Interviewer: The target is a metallophosphoesterase domain from Desulfovibrionaceae, one of a family of enzymes that typically use metal ions to cleave phosphate esters. The binder is a nanobody, a single antibody domain, and both chains are numbered sequentially from their first residue.
Target sequence: MPSAQPLSSFAVPASGTSGAAAPSSGVRTWIVMGDLHDKAARLGEIQGLEEADGIIVTGDLTVTGGAAQARNVLEKLTRYNPVIYAQIGNMDRAEVTDWLAKQGWNTHLCVRELAPGVALMGLGGSTFTPFGTPSEFPESRFADWLEHMWREARTYRHVVLSVHTPPHDTLCDIVGDGIHVGSSAVRDFILDAQPDVCLCGHIHESRAVDRLGRTVLVNPGAFATGGYAVLRLAGDDLSVTLHMLD
Starting nanobody: EVQLVESGGGLVQPGGSLRLSCAASGRTDSIAAMGWYRQAPGKGRELVAGIIVSNSYTGYADSVKGRFTISRDNAKNTLYLQMNSLRPEDTAVYYCAFGPDANSFPYLTDYLYWGQGTLVTVSS

Computed backbone of the complex, before any changes:
Amino acid sequence: MPSAQPLSSFAVPASGTSGAAAPSSGVRTWIVMGDLHDKAARLGEIQGLEEADGIIVTGDLTVTGGAAQARNVLEKLTRYNPVIYAQIGNMDRAEVTDWLAKQGWNTHLCVRELAPGVALMGLGGSTFTPFGTPSEFPESRFADWLEHMWREARTYRHVVLSVHTPPHDTLCDIVGDGIHVGSSAVRDFILDAQPDVCLCGHIHESRAVDRLGRTVLVNPGAFATGGYAVLRLAGDDLSVTLHMLD
Amino acid sequence: EVQLVESGGGLVQPGGSLRLSCAASGRTDSIAAMGWYRQAPGKGRELVAGIIVSNSYTGYADSVKGRFTISRDNAKNTLYLQMNSLRPEDTAVYYCAFGPDANSFPYLTDYLYWGQGTLVTVSS
């Protein structure tokens, strides 16, 4: 919680500020990462990690691992910041969701409050891949889950979507020479509901910022290779920026 | 760089078996996934089977599940595909592929390493 400016150390008359709704709102930040694939050694290189209002993990804590592997990763994160919002990616076994829920950290299929008036909707896993990874779901199930969560999330002033799989046909879902592999259900939801921000991952080579309507879409790339993002709330202004470790 | 050489292709009758081999050489320390693709005449390449290097997790295309088995021999740096109960629709050039990222491996990215291919013909 940001304190009042250093001006609290001098007597500013209350009546001197009475005419304007003086902005006293603090700045909140969340560190956004995903695609850790069991690798958390570089957490200490992130500026502001300990001071952040929390860590948002979009998925792929492990490489086909379960609760034990996910615990190993998240114990390292909690040494820096105990406020965790996390979900499975396609590489995480289904039991990881249950374990995250027991810790109070799960965002998969949940609507969580990041700050007053700011909801986080979580959708983990991916649509089907030719490889057949542990947590894959049909597009129709993605659509149903997003619709269900939206009924609650839409009551908030700001909505952040944390979805492991990027929306189809954006800068965030490109593999190789221009092949789009993202979810059509996620795309259709964003175009219809227009959340403020979509945080995604899954496609490591598509580290990018894009837009779908007014929605700002961010894929920070894999944390395993140094990519992350910072979600910032300043007053009513919600923004997100890409970052890369050296 | 990684160099891949396939072998073991040939002509076989329906219901028969073949074992494909892929010998790898060069720098493989950055490889996260390995597998087999195939390309039938007039069609694109499709993933047949893959292995994630770090934990040996395997995945298979639906069309080959229960009939094909992917495996590797770490000591020989060799990838195998055991193909049983072969069908005419399995006729294709089979390619060994290695890639640096398991999530992108199944999508024919331009940074996969490829062998030259070995032809498998299933015909009476």
What does the site look like?

Designer: It is made of loops on the target. Val63, Met91, Phe131 and Pro134 offer greasy surface, while Asp38, Thr64 and the stretch from His202 to Glu205 offer polar partners. In the starting model, the nanobody's CDR2 covers the Val63 and Phe131 side, and its CDR3 reaches towards His204 and Val175. These binding outcomes are computed from modelled structures, themselves predictions, and nothing here has been measured. Each trial is compared with the reference, the best design so far.

Interviewer: Trial 1 makes two edits, S54Q in CDR2 and P106I in CDR3. What happens?

Designer: Predicted affinity is higher, and the pair becomes the reference. Ser54 only grazes the target's Val63; Gln54 lies against it and hydrogen-bonds to Asp38. Pro106 sits on Pro130 and Phe131, whereas Ile106 shifts to Thr129 and Thr133. Nearby, the binder's Tyr107 gains a hydrogen bond to His202. The longer, polar Gln54 probably helps by reaching Asp38, but the edits come together, so neither can claim the gain.

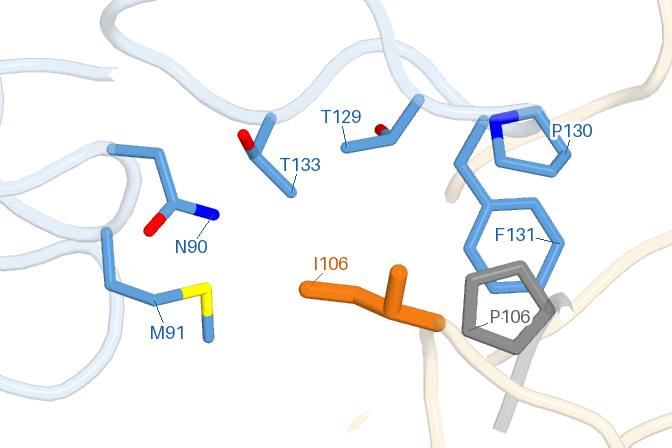
Close-up of P106I, with the old side chain in gray, the new one in orange, and target residues including Thr129, Pro130, Phe131 and Thr133 in blue. Throughout, dashed lines are the polar contacts of just the one model drawn; the text goes by what most predictions agree on, which may be fewer bonds.

Interviewer: Trial 2 pairs A102I with D110T, both in CDR3.

Designer: This pair scores above the reference and is carried forward. Ala102 is a small side chain resting on Val63; Ile102 reaches Met91 instead. Asp110 has no lasting contact, and Thr110 makes only light ones with Gly176 and Asp177. A plausible reason is that a bulkier greasy side chain suits the Met91 area, though the two edits are not separated.

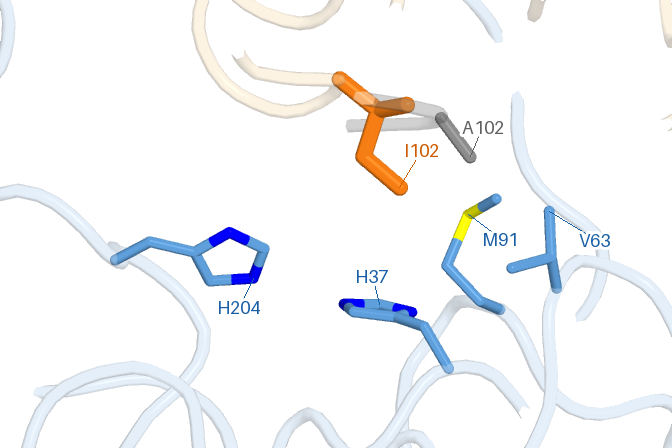
Close-up of A102I, with target residues His37, Val63, Met91 and His204.

Interviewer: Trial 3 is Y111L, near the end of CDR3.

Designer: The predicted effect is neutral, so the reference stays. Tyr111 makes no steady contact with the target, and Leu111 merely brushes Glu205. With so little touching on either side of the swap, there is probably little to win or lose.

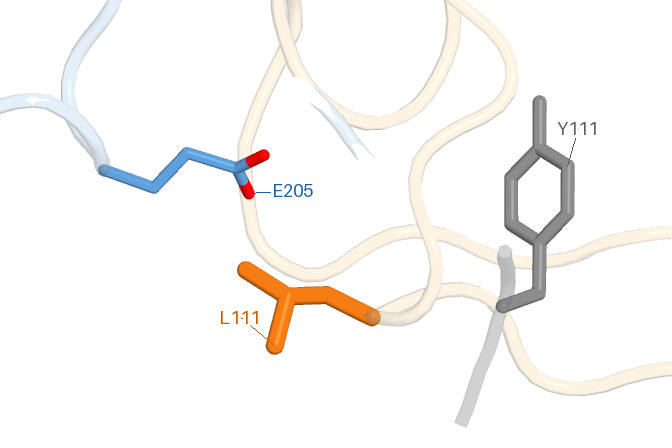
Close-up of Y111L, with target residue Glu205.

Interviewer: Trial 4 is N103I, in the middle of CDR3.

Designer: N103I is predicted to boost binding, and Ile103 joins the reference. In the reference model, Asn103 hydrogen-bonds to the backbone of the target's His202. Ile103 gives that up and lies across His202, Ile203 and His204. The likely reason is that broad greasy contact is worth more here than one polar bond.

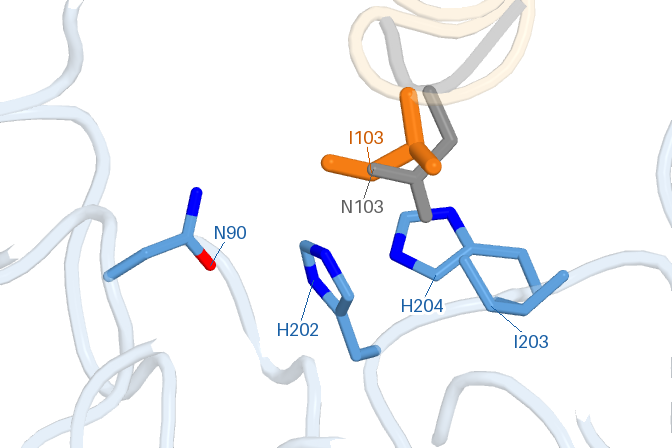
Close-up of N103I, with target residues Asn90, His202, Ile203 and His204.

Interviewer: Trial 5 combines Y107F and Y111F in CDR3. Each removes a hydroxyl group.

Designer: Predicted affinity is essentially unchanged, and the reference keeps both tyrosines. Tyr107 is wedged among Thr129, Pro130, Val175, Val181 and Ile203, and also hydrogen-bonds to His202. Phe107 loses that bond but keeps most of the packing, which may be why so little changes. At 111, both rings only skim Glu205.

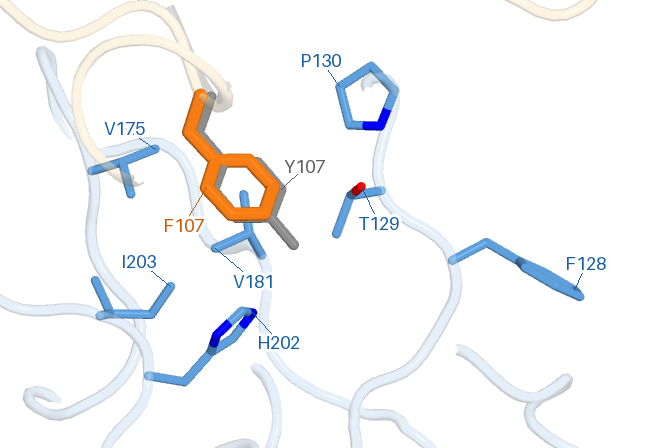
Close-up of Y107F, with target residues including Pro130, Val175, Val181, His202 and Ile203.

Interviewer: Trial 6 returns to CDR2 with Q54K.

Designer: It scores level with the reference, which stays as it was. Gln54 hydrogen-bonds to Asp38 and rests on Val63. Lys54 keeps the Val63 contact and forms a salt bridge with Asp38. The positive charge suits an acidic partner, but it seems only to replace what glutamine already provides.

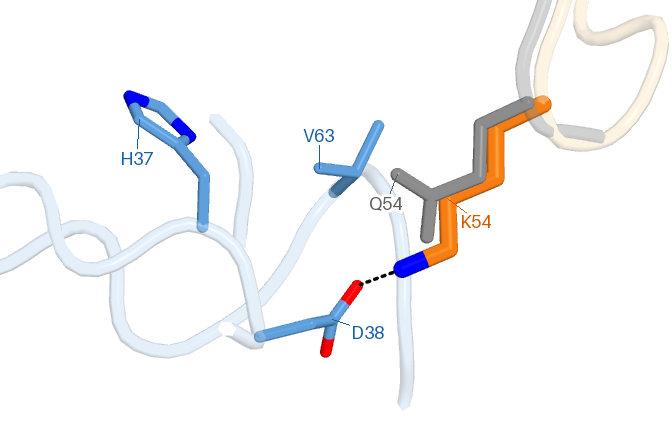
Close-up of Q54K, with target residues His37, Asp38 and Val63.

Interviewer: Trial 7 makes two edits, Y57L in CDR2 and I102T in CDR3.

Designer: There is a large predicted loss, and the pair is dropped. Tyr57 covers Thr64, Phe131 and Pro134 and hydrogen-bonds to the backbone of Gly132; Leu57 keeps only Thr64. Ile102 touches Val63 and Met91, while Thr102 holds on to neither. Both positions lose greasy contact, which probably hurts, but this trial cannot divide the blame.

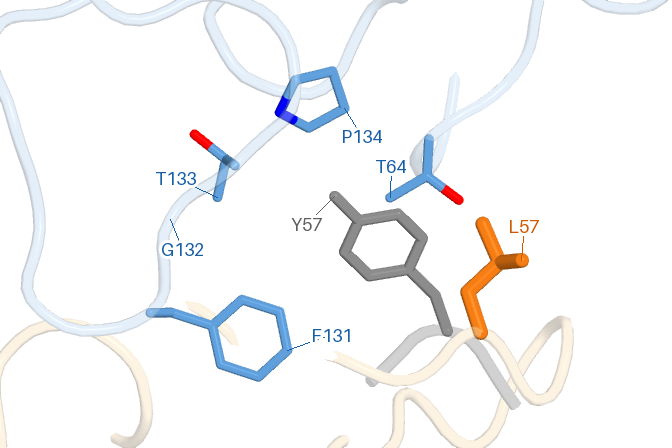
Close-up of Y57L, with target residues Thr64, Phe131, Gly132, Thr133 and Pro134.

Interviewer: Trial 8 pairs N55V in CDR2 with I103L in CDR3.

Designer: Predicted affinity is lower, so the reference stands. Asn55 hydrogen-bonds to Thr64 and to the backbone of Val63; Val55 can only rest on Val63. Leu103 keeps Ile203 and His204 but loses His202. Valine cannot replace asparagine's hydrogen bonds, a likely part of the loss, though the leucine may contribute too.

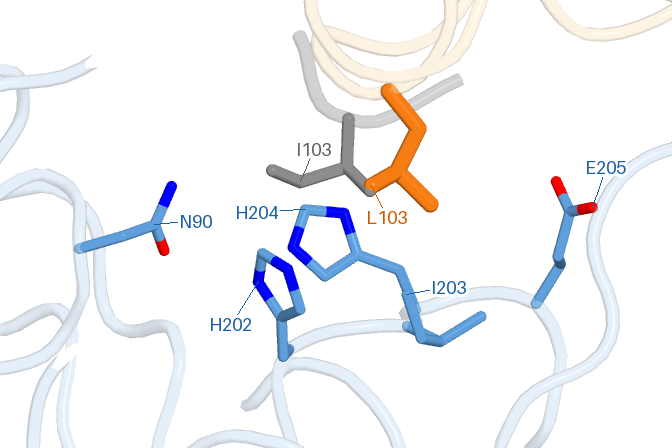
Close-up of I103L, with target residues including His202, Ile203 and His204.

Interviewer: Trial 9 is Y111W, a larger aromatic at that position in CDR3.

Designer: No real change is predicted, and Tyr111 remains. Trp111, like Tyr111, just grazes Glu205. The neighboring Ile102 loses its contact with Val63, without a visible cost in the prediction. The extra size apparently finds nothing new to hold.

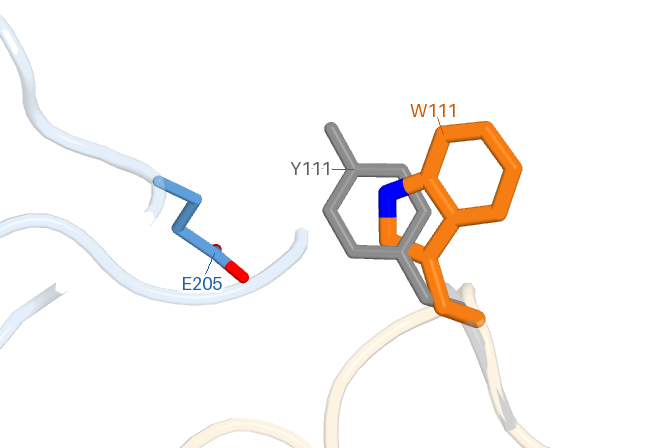
Close-up of Y111W, with target residue Glu205.

Interviewer: Trial 10 is Y57M, by itself.

Designer: Binding is predicted to be far weaker, and the edit is rejected. Met57 still touches Thr64, but the contacts with Phe131 and Pro134 are gone, as is the hydrogen bond to Gly132's backbone. Methionine is greasy but has neither an aromatic ring nor a hydroxyl, which probably explains the loss.

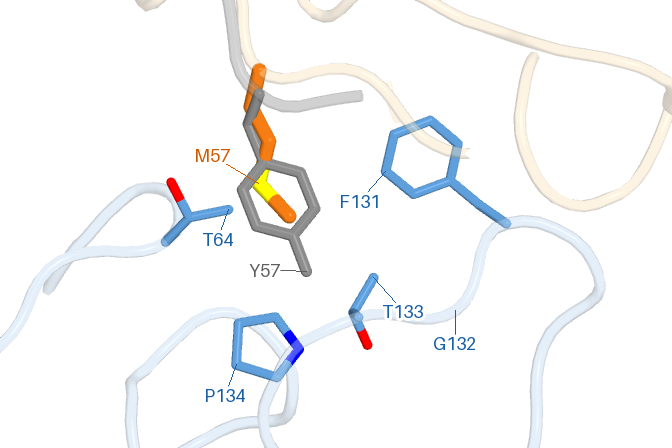
Close-up of Y57M, with target residues Thr64, Phe131, Gly132, Thr133 and Pro134.

Interviewer: Trial 11 puts an acid at the same place, Y57E.

Designer: The predicted effect is negative, though not as severe as with methionine, and Tyr57 stays. Glu57 barely meets Thr64 and Phe131 and loses the bond to Gly132. A charged side chain is likely a poor stand-in for an aromatic one against Phe131 and Pro134. The contacts don't explain why it fares less badly than methionine.

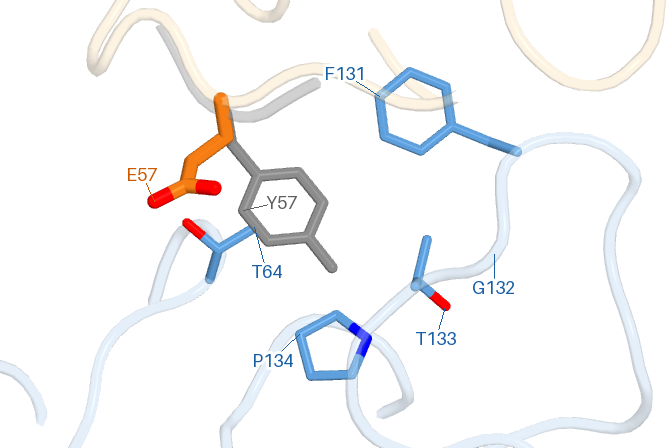
Close-up of Y57E, with target residues Thr64, Phe131, Gly132, Thr133 and Pro134.

Interviewer: Trial 12 is T109G in CDR3, which removes a side chain.

Designer: There is a predicted gain, and Gly109 enters the reference. Residue 109 itself touches Val175, Gly176 and Glu205 only lightly, before and after. The change is next door, where Thr110's backbone now hydrogen-bonds to Glu205. Glycine's flexibility may let the loop settle closer, but that is an inference.

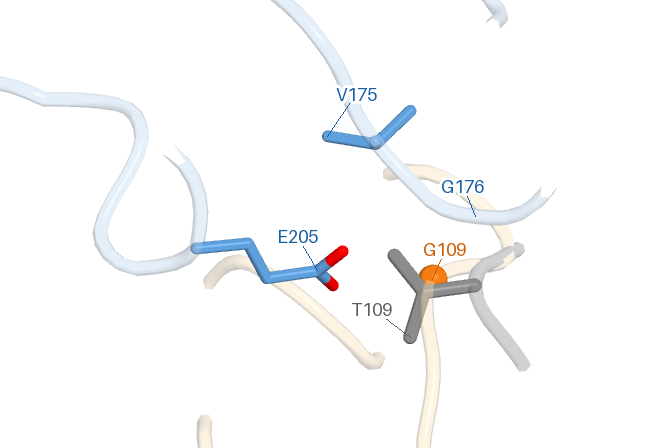
Close-up of T109G, with target residues Val175, Gly176 and Glu205.

Interviewer: Trial 13 is I103N, which puts asparagine back at 103.

Designer: It scores below the reference, so Ile103 is kept. Asn103 recovers the hydrogen bond to His202's backbone and still touches His204, but loses Ile203. This mirrors trial 4: the polar bond does not seem to repay the lost greasy contact.

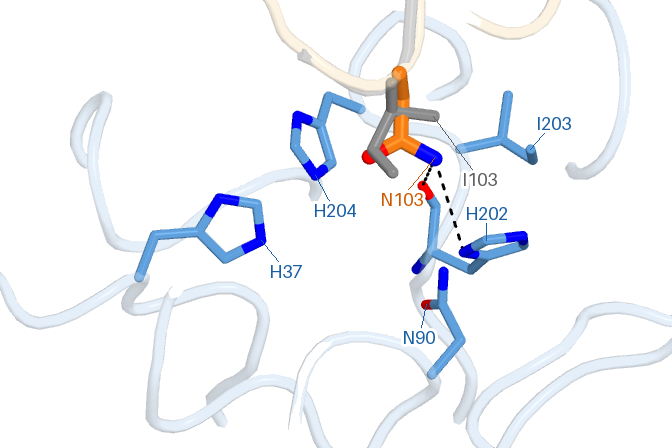
Close-up of I103N, with target residues including His202, Ile203 and His204.

Interviewer: Trial 14 combines D101E and T110G in CDR3.

Designer: The pair is predicted to diminish binding, and the reference is unchanged. Glu101 keeps Asp101's hydrogen bond and contact with His204. Gly110 loses the backbone hydrogen bond to Glu205, and Ile103 slips off Ile203. The lost bond may matter, but the longer acid can't be cleared, since the edits arrive together.

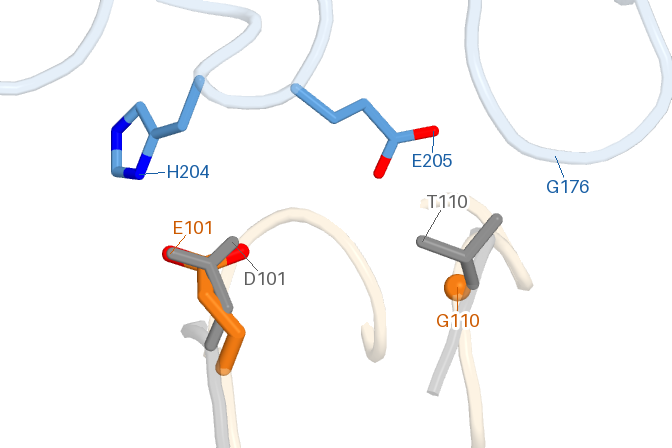
Close-up of T110G and D101E, with target residues Gly176, His204 and Glu205.

Interviewer: Trial 15 pairs Y57H in CDR2 with D101N in CDR3.

Designer: Predicted affinity is much lower, and neither edit is kept. His57 still meets Thr64 and Phe131 but loses Pro134 and the bond to Gly132's backbone. Asn101 hardly touches His204, where Asp101 hydrogen-bonds to it. Both lose polar partners, a likely cause, with the shares unknown.

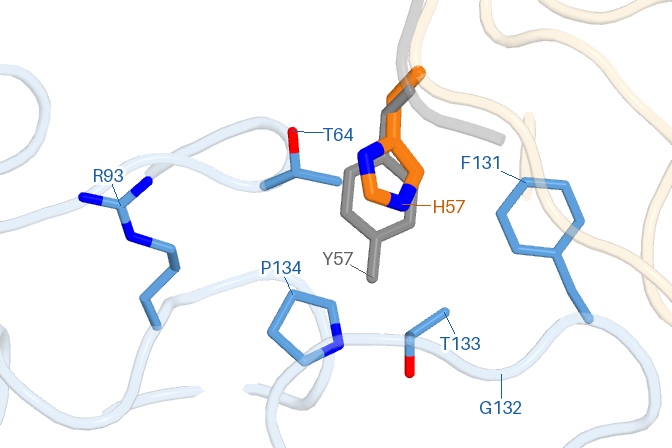
Close-up of Y57H, with target residues including Thr64, Phe131, Gly132 and Pro134.

Interviewer: So which design stands as the overall best?

Designer: The reference set in trial 12, which carries S54Q, A102I, N103I, P106I, T109G and D110T. Its predicted gain over the start is large, and its modelled interface is confident.
Final nanobody: EVQLVESGGGLVQPGGSLRLSCAASGRTDSIAAMGWYRQAPGKGRELVAGIIVQNSYTGYADSVKGRFTISRDNAKNTLYLQMNSLRPEDTAVYYCAFGPDIISFIYLGTYLYWGQGTLVTVSS

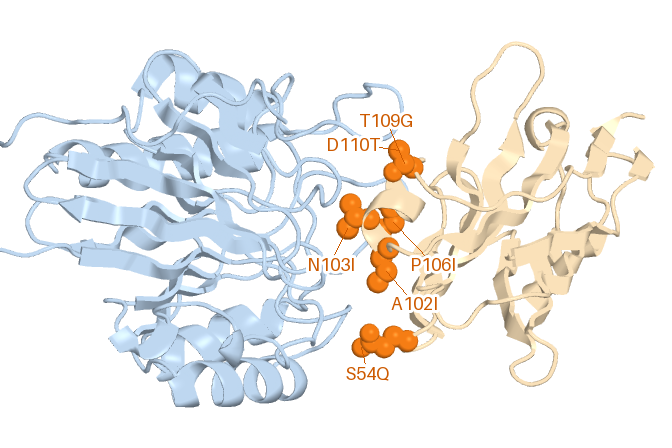
The whole final complex, with the target in pale blue, the binder in pale orange, and the side chains that differ from the start as orange spheres.

Interviewer: What does this target want from a binder?

Designer: The predictions favor an aromatic residue with a hydroxyl at 57: tyrosine covers Phe131 and Pro134 and bonds to Gly132, and all four replacements score lower, two of them tested alone. At 103 they favor isoleucine over asparagine, against His202 to His204; leucine is doubtful, having been tried only beside N55V. Position 107 wants a large aromatic, tyrosine or phenylalanine, among Pro130, Val175 and Val181. At 54, glutamine and lysine serve equally well opposite Asp38.

Other preferences are less certain because edits were paired: isoleucine at 102 and 106, asparagine at 55, aspartate at 101 and threonine at 110. Glycine at 109 is favored on its own evidence, while 111 tolerates leucine, phenylalanine or tryptophan and offers little to gain. What to avoid is giving up the ring at 57, or trading greasy contact at 103 for a single polar bond.